A proline in a loop near the target's N terminus marks this binding site, with a short strand and a helix rich in nonpolar side chains nearby. The target is a bacterial Hedgehog N-terminal signalling domain-containing protein, possibly just one domain of it, and its partner is an 82-residue minibinder.

Target sequence: MLRLKAGVKPKGMQPEILLAIIVARDVCQRLGKECVITSLTDGNHSKNSLHYKGKAVDLRTRDMERGEQAMYRDQMKDRLGDDYDVVLEEDHLHVEFDPK

Starting binder: MKVYVYSRTGRMPASIERFLKRKGIPYEAIKITKDNEYVKYFPEEGLYVLVVEKDGMTFPFYIEDKENADEVIIGFIEAFLQ

Backbone model:
Amino acid sequence: MLRLKAGVKPKGMQPEILLAIIVARDVCQRLGKECVITSLTDGNHSKNSLHYKGKAVDLRTRDMERGEQAMYRDQMKDRLGDDYDVVLEEDHLHVEFDPK
Amino acid sequence: MKVYVYSRTGRMPASIERFLKRKGIPYEAIKITKDNEYVKYFPEEGLYVLVVEKDGMTFPFYIEDKENADEVIIGFIEAFLQ
């Protein structure tokens, strides 16, 4: 099951981020963890943030062990490929679509 | 593409129903019951489960935002339409 934290706003989300979310659900299921979206186009990000363009998503990791967080990041990178940047931050996984 | 909206009452907000009708998307509003696989998510104050069926696959989304549920649900459906 994919869960959205209260306050998350999906308006303006691009199809590439919907794909990333579906991949994230599958990765979390394989890890035995709940997939929780913590930010899409909402939140307080930098002015040029890809979040505001619907090209980024933040996913909860704070309820995971560090090894599980690393596996989450690595499996997301592997499945999504080089057009996505997958960054493990302190309390979430940041995924953005930024083709080179 | 078909949309299912599960709730404790079996009703969906009029704004969502108008949106689905306007887009021509087949839909069902379903009352959650003890026998439904999504019931375990509703005891924790969930308002809706959005299920999008597309290309033989189903995508369930657990909606926790009581105040903005219609905006959230519509926004997800719009992403599937692209």
């Amino acid at each position: 099951m994919l869960r959205l934290k209260a306050g998350v706003k999906p308006k303006g989300m691009q199809p590439e981020i919907l794909l990333a979310i579906i991949v994230a659900r599958d990765v979390c299921q394989r890890l035995g963890k709940e997939c929780v979206i913590t930010s899409l186009t909402d939140g307080n990000h930098s002015k040029n943030s890809l979040h505001y363009k619907g090209k980024a998503v933040d996913l909860r990791t704070r309820d995971m062990e560090r090894g599980e967080q690393a596996m989450y990041r690595d499996q997301m990178k592997d499945r999504l490929g080089d057009d996505y940047d997958v960054v493990l931050e302190e309390d979430h996984l940041h995924v953005e679509f930024d083709p080179k | 593409m078909k949309v299912y909206v599960y709730s404790r009452t079996g009703r969906m907000p009029a704004s969502i129903e108008r949106f689905l009708k306007r887009k021509g998307i087949p839909y069902e509003a379903i009352k959650i019951t003890k026998d439904n696989e999504y019931v375990k998510y509703f005891p924790e104050e969930g308002l809706y489960v959005l299920v999008v069926e597309k290309d033989g696959m189903t995508f369930p989304f657990y909606i926790e935002d009581k105040e903005n549920a219609d905006e959230v649900i519509i926004g997800f459906i719009e992403a599937f339409l692209q």

All structures, and all verdicts on whether binding rises, falls or holds, are computed rather than measured. Each candidate mutates the current lead, the best binder so far, and is compared with it.

## Candidate 1

Problem: How do G to N at position 75 and F to E at position 76 rate together?

Solution: Very harmful, the prediction says. The binder's F76, on its second helix, rests against target L4, P10, M13 and L18, and the variant has no reliable pose. Burying a charge there is probably costly, though N75 may share the blame.

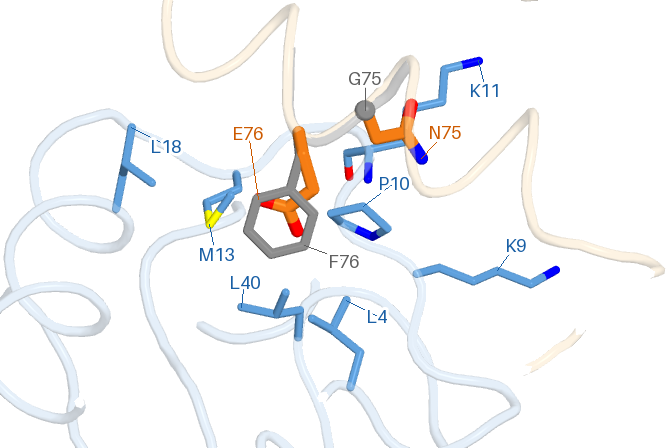
Binder N75 and E76 overlaid on the earlier pose near target L4, P10 and M13, with old side chains gray, new ones orange and target residues blue. These views use one predicted model apiece and draw its polar contacts as dashes; the description keeps to bonds found in a majority of the models.

## Candidate 2

Problem: Is V to L at position 72 a neutral change?

Solution: No, it is predicted to be detrimental. The binder's V72 sits against target P10, while the leucine variant cannot be placed confidently. The longer side chain may not fit.

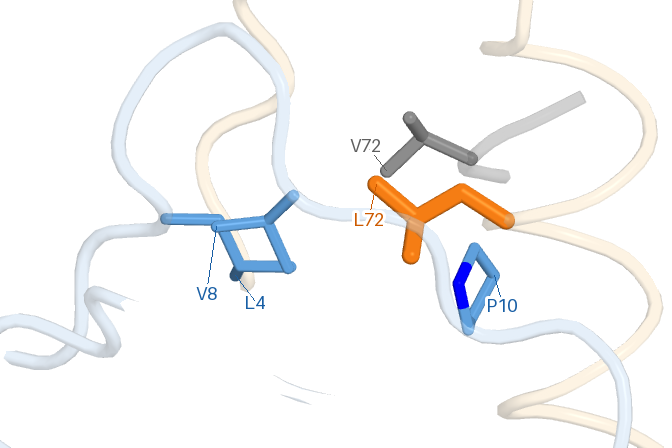
V to L at position 72, beside target L4, V8 and P10.

## Candidate 3

Problem: Does D to Y at position 65 help or harm?

Solution: It harms predicted binding. The binder's loop residue D65 touches target A6 and hydrogen-bonds to the G7 backbone. With tyrosine the pose is uncertain, perhaps because a bulky ring cannot reproduce that bond.

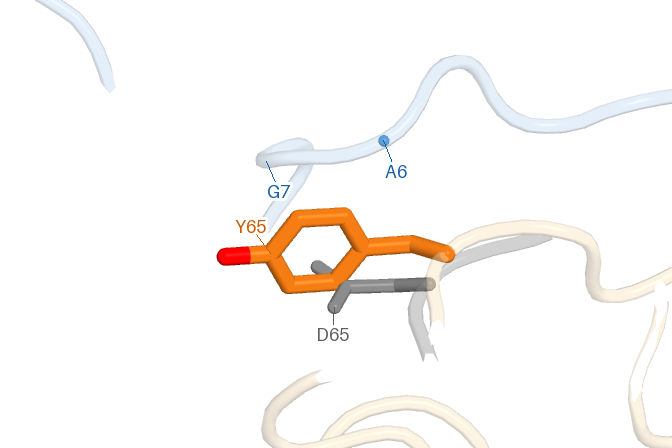
D to Y at position 65, overlaid on the earlier pose near target A6 and G7.

## Candidate 4

Problem: How does binding compare after P to W at position 60 and F to W at position 76?

Solution: It is modelled as weaker. The binder's P60 only grazes target M1, L2 and R25, whereas its F76 is already well surrounded. No convincing pose emerges, and either tryptophan could crowd the interface.

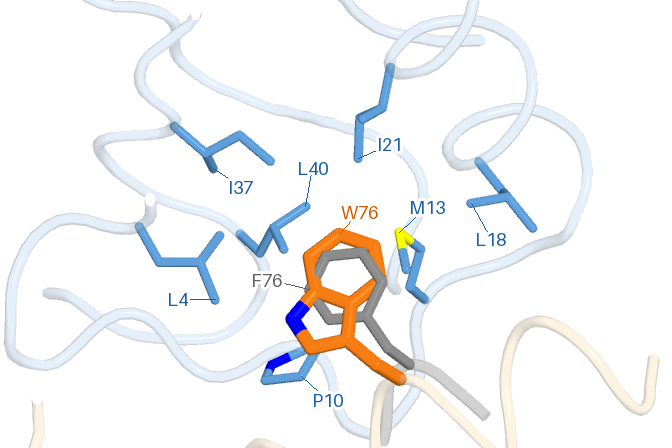
F to W at position 76, among target L4, P10, M13 and L18.

## Candidate 5

Problem: If we change F to V at position 59, do we lose affinity?

Solution: No, predicted affinity rises, and this becomes the current lead. On the binder's fourth strand, F59 presses on target I22, which valine merely brushes. Binder P60 gains a backbone hydrogen bond with target L2, so less bulk may let the strands pair more closely.

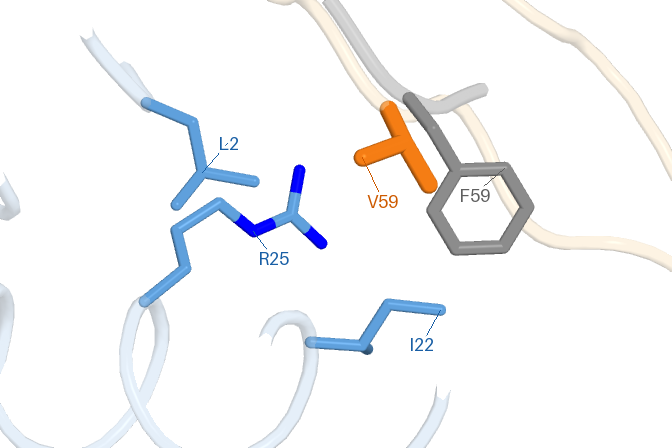
F to V at position 59, near target L2, I22 and R25.

## Candidate 6

Problem: Do I to V at position 63 and V to I at position 72 leave binding unchanged?

Solution: No, computed binding drops sharply. Binder I72 still meets target P10, but the shortened residue 63 loses target L4. So does binder F61, and two backbone hydrogen bonds to L4 disappear, suggesting looser strand pairing.

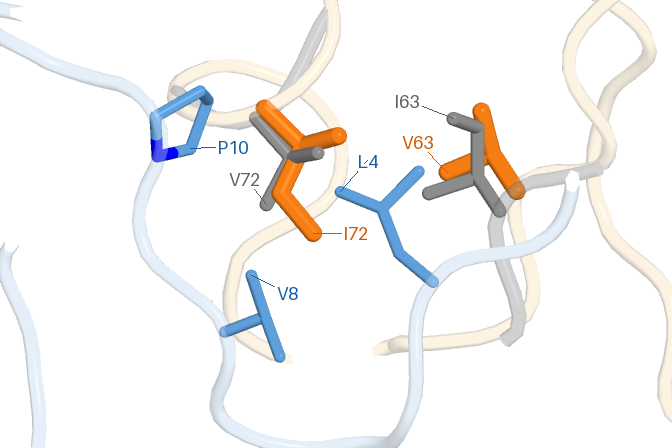
Binder mutations to V63 and I72, near target L4, V8 and P10.

## Candidate 7

Problem: How do I to V at position 16 and A to V at position 79 rate?

Solution: Beneficial, by prediction, and both carry forward. Binder A79 scarcely reaches target M13 and L18, while valine settles against both. Binder position 16 has no lasting target contact either way, so V79 is the likelier cause, though it is not tested alone.

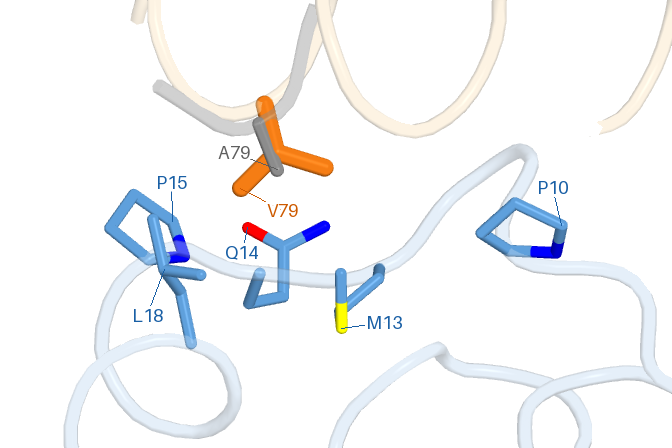
A to V at position 79, facing target M13 and L18.

## Candidate 8

Problem: Is V to F at position 59 neutral?

Solution: No, it is predicted to be strongly detrimental. Both side chains contact target I22 here, but with the ring restored, binder Y62 stops packing against target L2. Bulk again seems to disturb the strand.

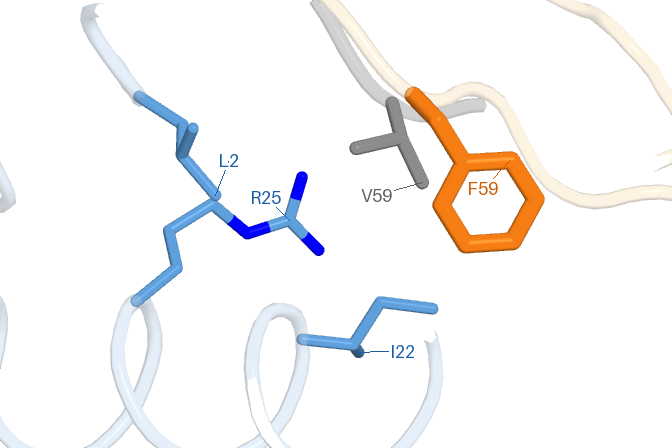
V to F at position 59, near target L2, I22 and R25.

## Candidate 9

Problem: Do V to L at position 79 and F to Y at position 80 help or harm?

Solution: They greatly harm modelled binding. Leucine adds target Q14 and P15, and tyrosine keeps L18, but binder E64 loses its packing with target L4 and K5. Extra bulk on the helix may shift the binder, with either mutation responsible.

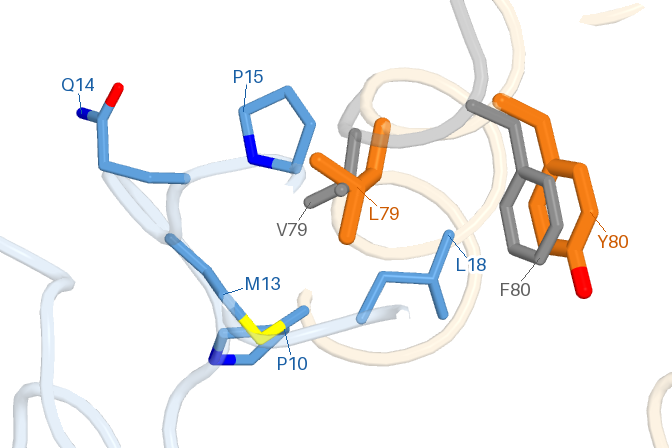
Binder mutations to L79 and Y80, beside target M13, Q14, P15 and L18.

## Candidate 10

Problem: How does binding compare after E to F at position 64 and F to Y at position 76?

Solution: It is predicted to be far weaker, with no dependable pose. Phenylalanine cannot replace binder E64's salt bridge to target R3, and tyrosine brings a hydroxyl to a nonpolar patch. Either could hurt.

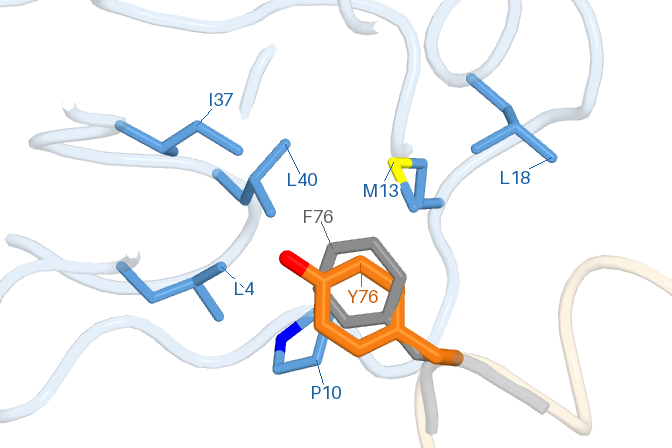
F to Y at position 76, among target L4, P10, M13 and L40.

## Candidate 11

Problem: If we change only F to Y at position 76, do we lose affinity?

Solution: Yes, computed affinity falls steeply. The ring keeps target L4, P10 and M13 but loses L40. Burying the hydroxyl probably costs more than a new salt bridge from binder E71 to target K9 repays.

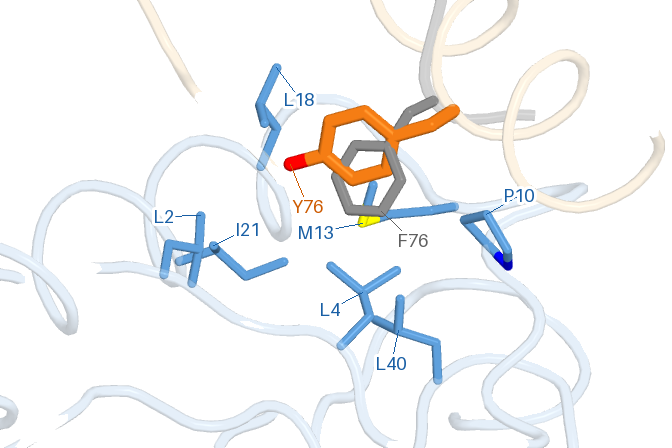
F to Y at position 76, with target L4, P10, M13 and L40.

## Candidate 12

Problem: Do V to K at position 59 and Y to D at position 62 leave binding unchanged?

Solution: No, predicted binding plunges, and the pose becomes unreliable. Binder V59 covers target I22, and binder Y62 lies along target M1, L2 and R3. Charged replacements presumably suit this packing poorly, though their effects are not separated.

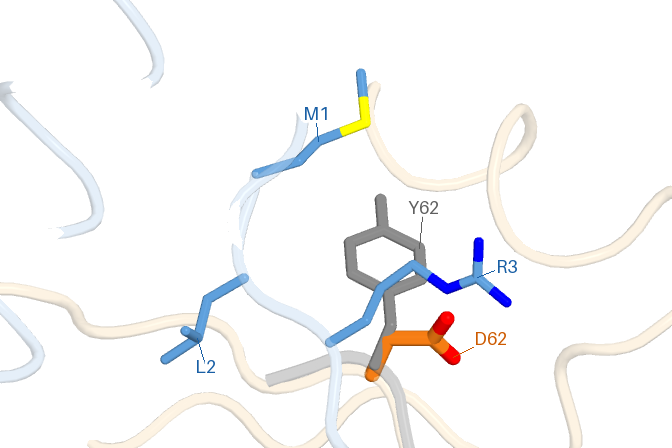
Y to D at position 62, alongside target M1, L2 and R3.

## Candidate 13

Problem: How does V to I at position 72 rate on its own?

Solution: Very harmful, in the model. Contact with target P10 survives, but binder E64 loses its packing and backbone hydrogen bond with target L4. One extra carbon may displace the strand, despite contacts gained at target M1.

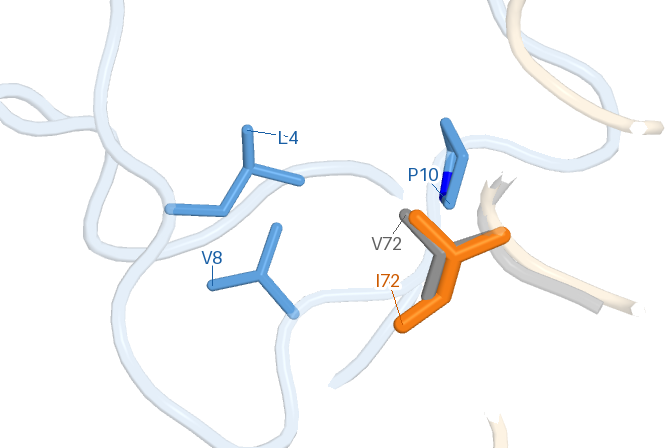
V to I at position 72, beside target L4, V8 and P10.

## Candidate 14

Problem: Is F to M at position 76 a neutral change?

Solution: No, it is predicted to be beneficial and gives the new lead. Methionine keeps target L4, P10 and M13 while giving up L40, and binder E64 gains packing and a hydrogen bond at target A6. A flexible nonpolar chain may seat more easily than a ring.

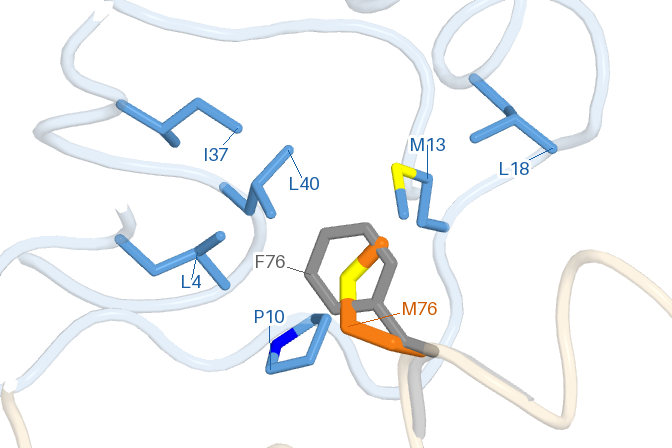
F to M at position 76, among target L4, P10, M13 and L40.

## Candidate 15

Problem: Do Y to K at position 41 and V to D at position 72 help or harm?

Solution: They badly harm predicted binding. Binder residue 41 lets go of target M1, and residue 72 trades target P10 for a salt bridge with K9. That charge pair apparently cannot replace the lost nonpolar packing.

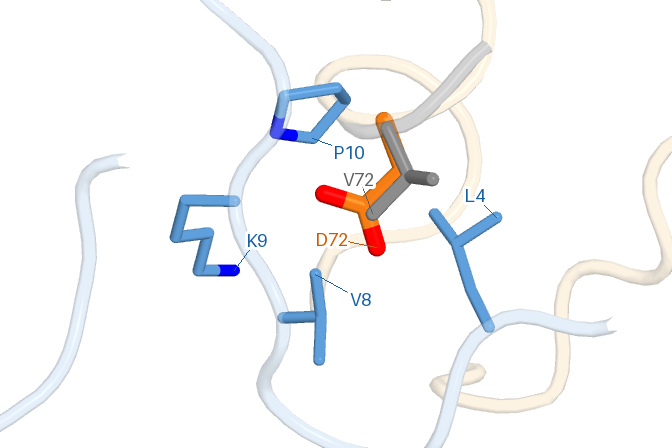
V to D at position 72, near target K9 and P10.

## Candidate 16

Problem: How does binding compare after M to L at position 76 and E to S at position 78?

Solution: It is modelled as tighter, and both mutations stay. Leucine holds target L4 and P10 but drops M13, while serine gives up a glancing contact with target K11. Binder Y38 and V49 now reach target M1, and binder T58's backbone hydrogen-bonds to target R25. The overall fit may improve, but neither mutation can claim sole credit.

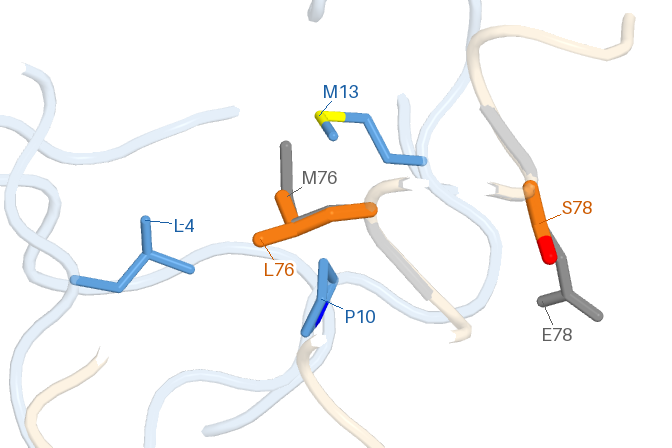
Binder mutations to L76 and S78, with target L4, P10 and M13.

## Candidate 17

Problem: If we change P to Y at position 60 and F to V at position 61, do we lose affinity?

Solution: Yes, predicted affinity falls. Binder Y60 preserves the proline's contacts, but V61 keeps only target L2 and loses L4, as does binder L76. Packing around target M1 also thins. The missing ring is a plausible, unproven cause.

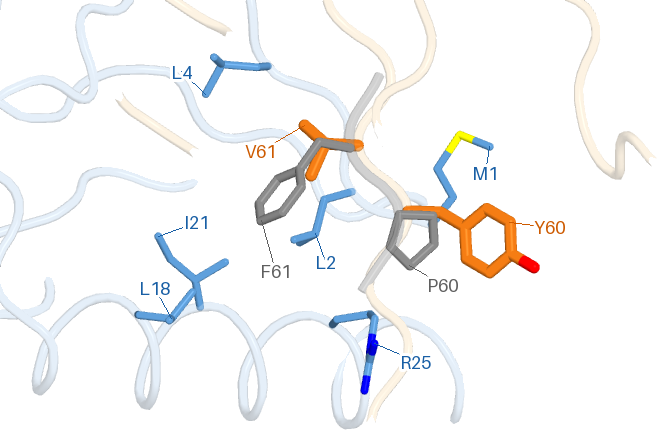
Binder mutations to Y60 and V61, near target M1, L2 and L4.

## Candidate 18

Problem: Does V to I at position 59 leave binding unchanged?

Solution: Yes, computed binding is about the same, so valine stays. Both side chains lean on target I22, suggesting room for either branched residue.

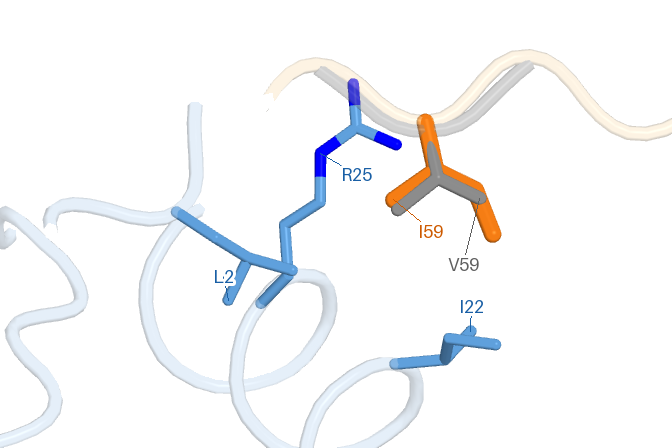
V to I at position 59, near target L2, I22 and R25.

## Candidate 19

Problem: How does Y to L at position 41 rate?

Solution: Harmful, according to the prediction. Both side chains touch target M1 from a binder loop, so the contacts do not explain the loss.

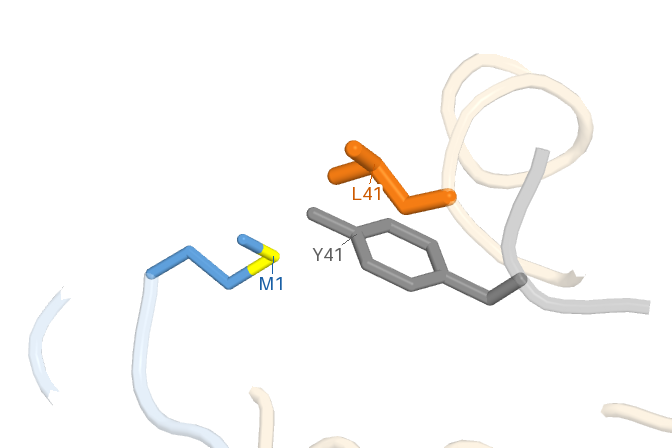
Y to L at position 41, beside target M1.

## What this target wants

Candidate 16 is the best overall, with predicted binding far better than the starting binder's. It carries V16, V59, L76, S78 and V79.

Final binder: MKVYVYSRTGRMPASVERFLKRKGIPYEAIKITKDNEYVKYFPEEGLYVLVVEKDGMTVPFYIEDKENADEVIIGLISVFLQ

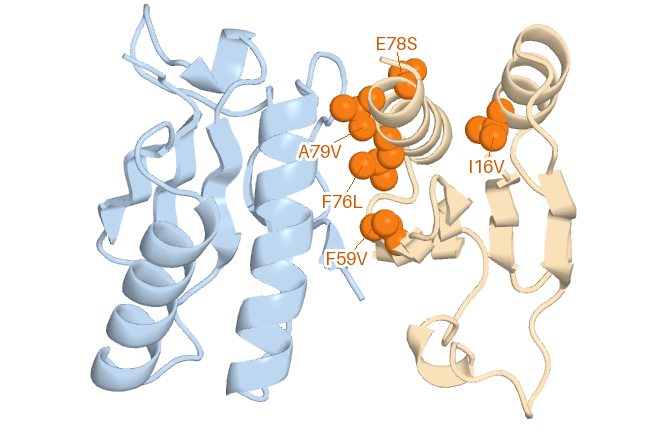
The final complex, with the target pale blue, the binder pale orange and side chains that differ from the start as orange spheres.

The predictions favor backbone pairing between binder positions 60, 62 and 64 and target L2 and L4. Around it, the best design keeps aromatic F61 and Y62 along the target's strand, Y41 against target M1, acidic E64 opposite target R3, and D65 bonded to the target's G7 backbone.

Nonpolar side chains of the right size complete the interface. The predictions prefer valine or isoleucine at binder position 59 against target I22, valine at 72 against P10, leucine or methionine at 76 against L4 and P10, and probably valine at 79 against M13 and L18, with binder F80 alongside. They disfavor rings at 59 and 76, extra bulk at 72, and charges in place of nonpolar packing.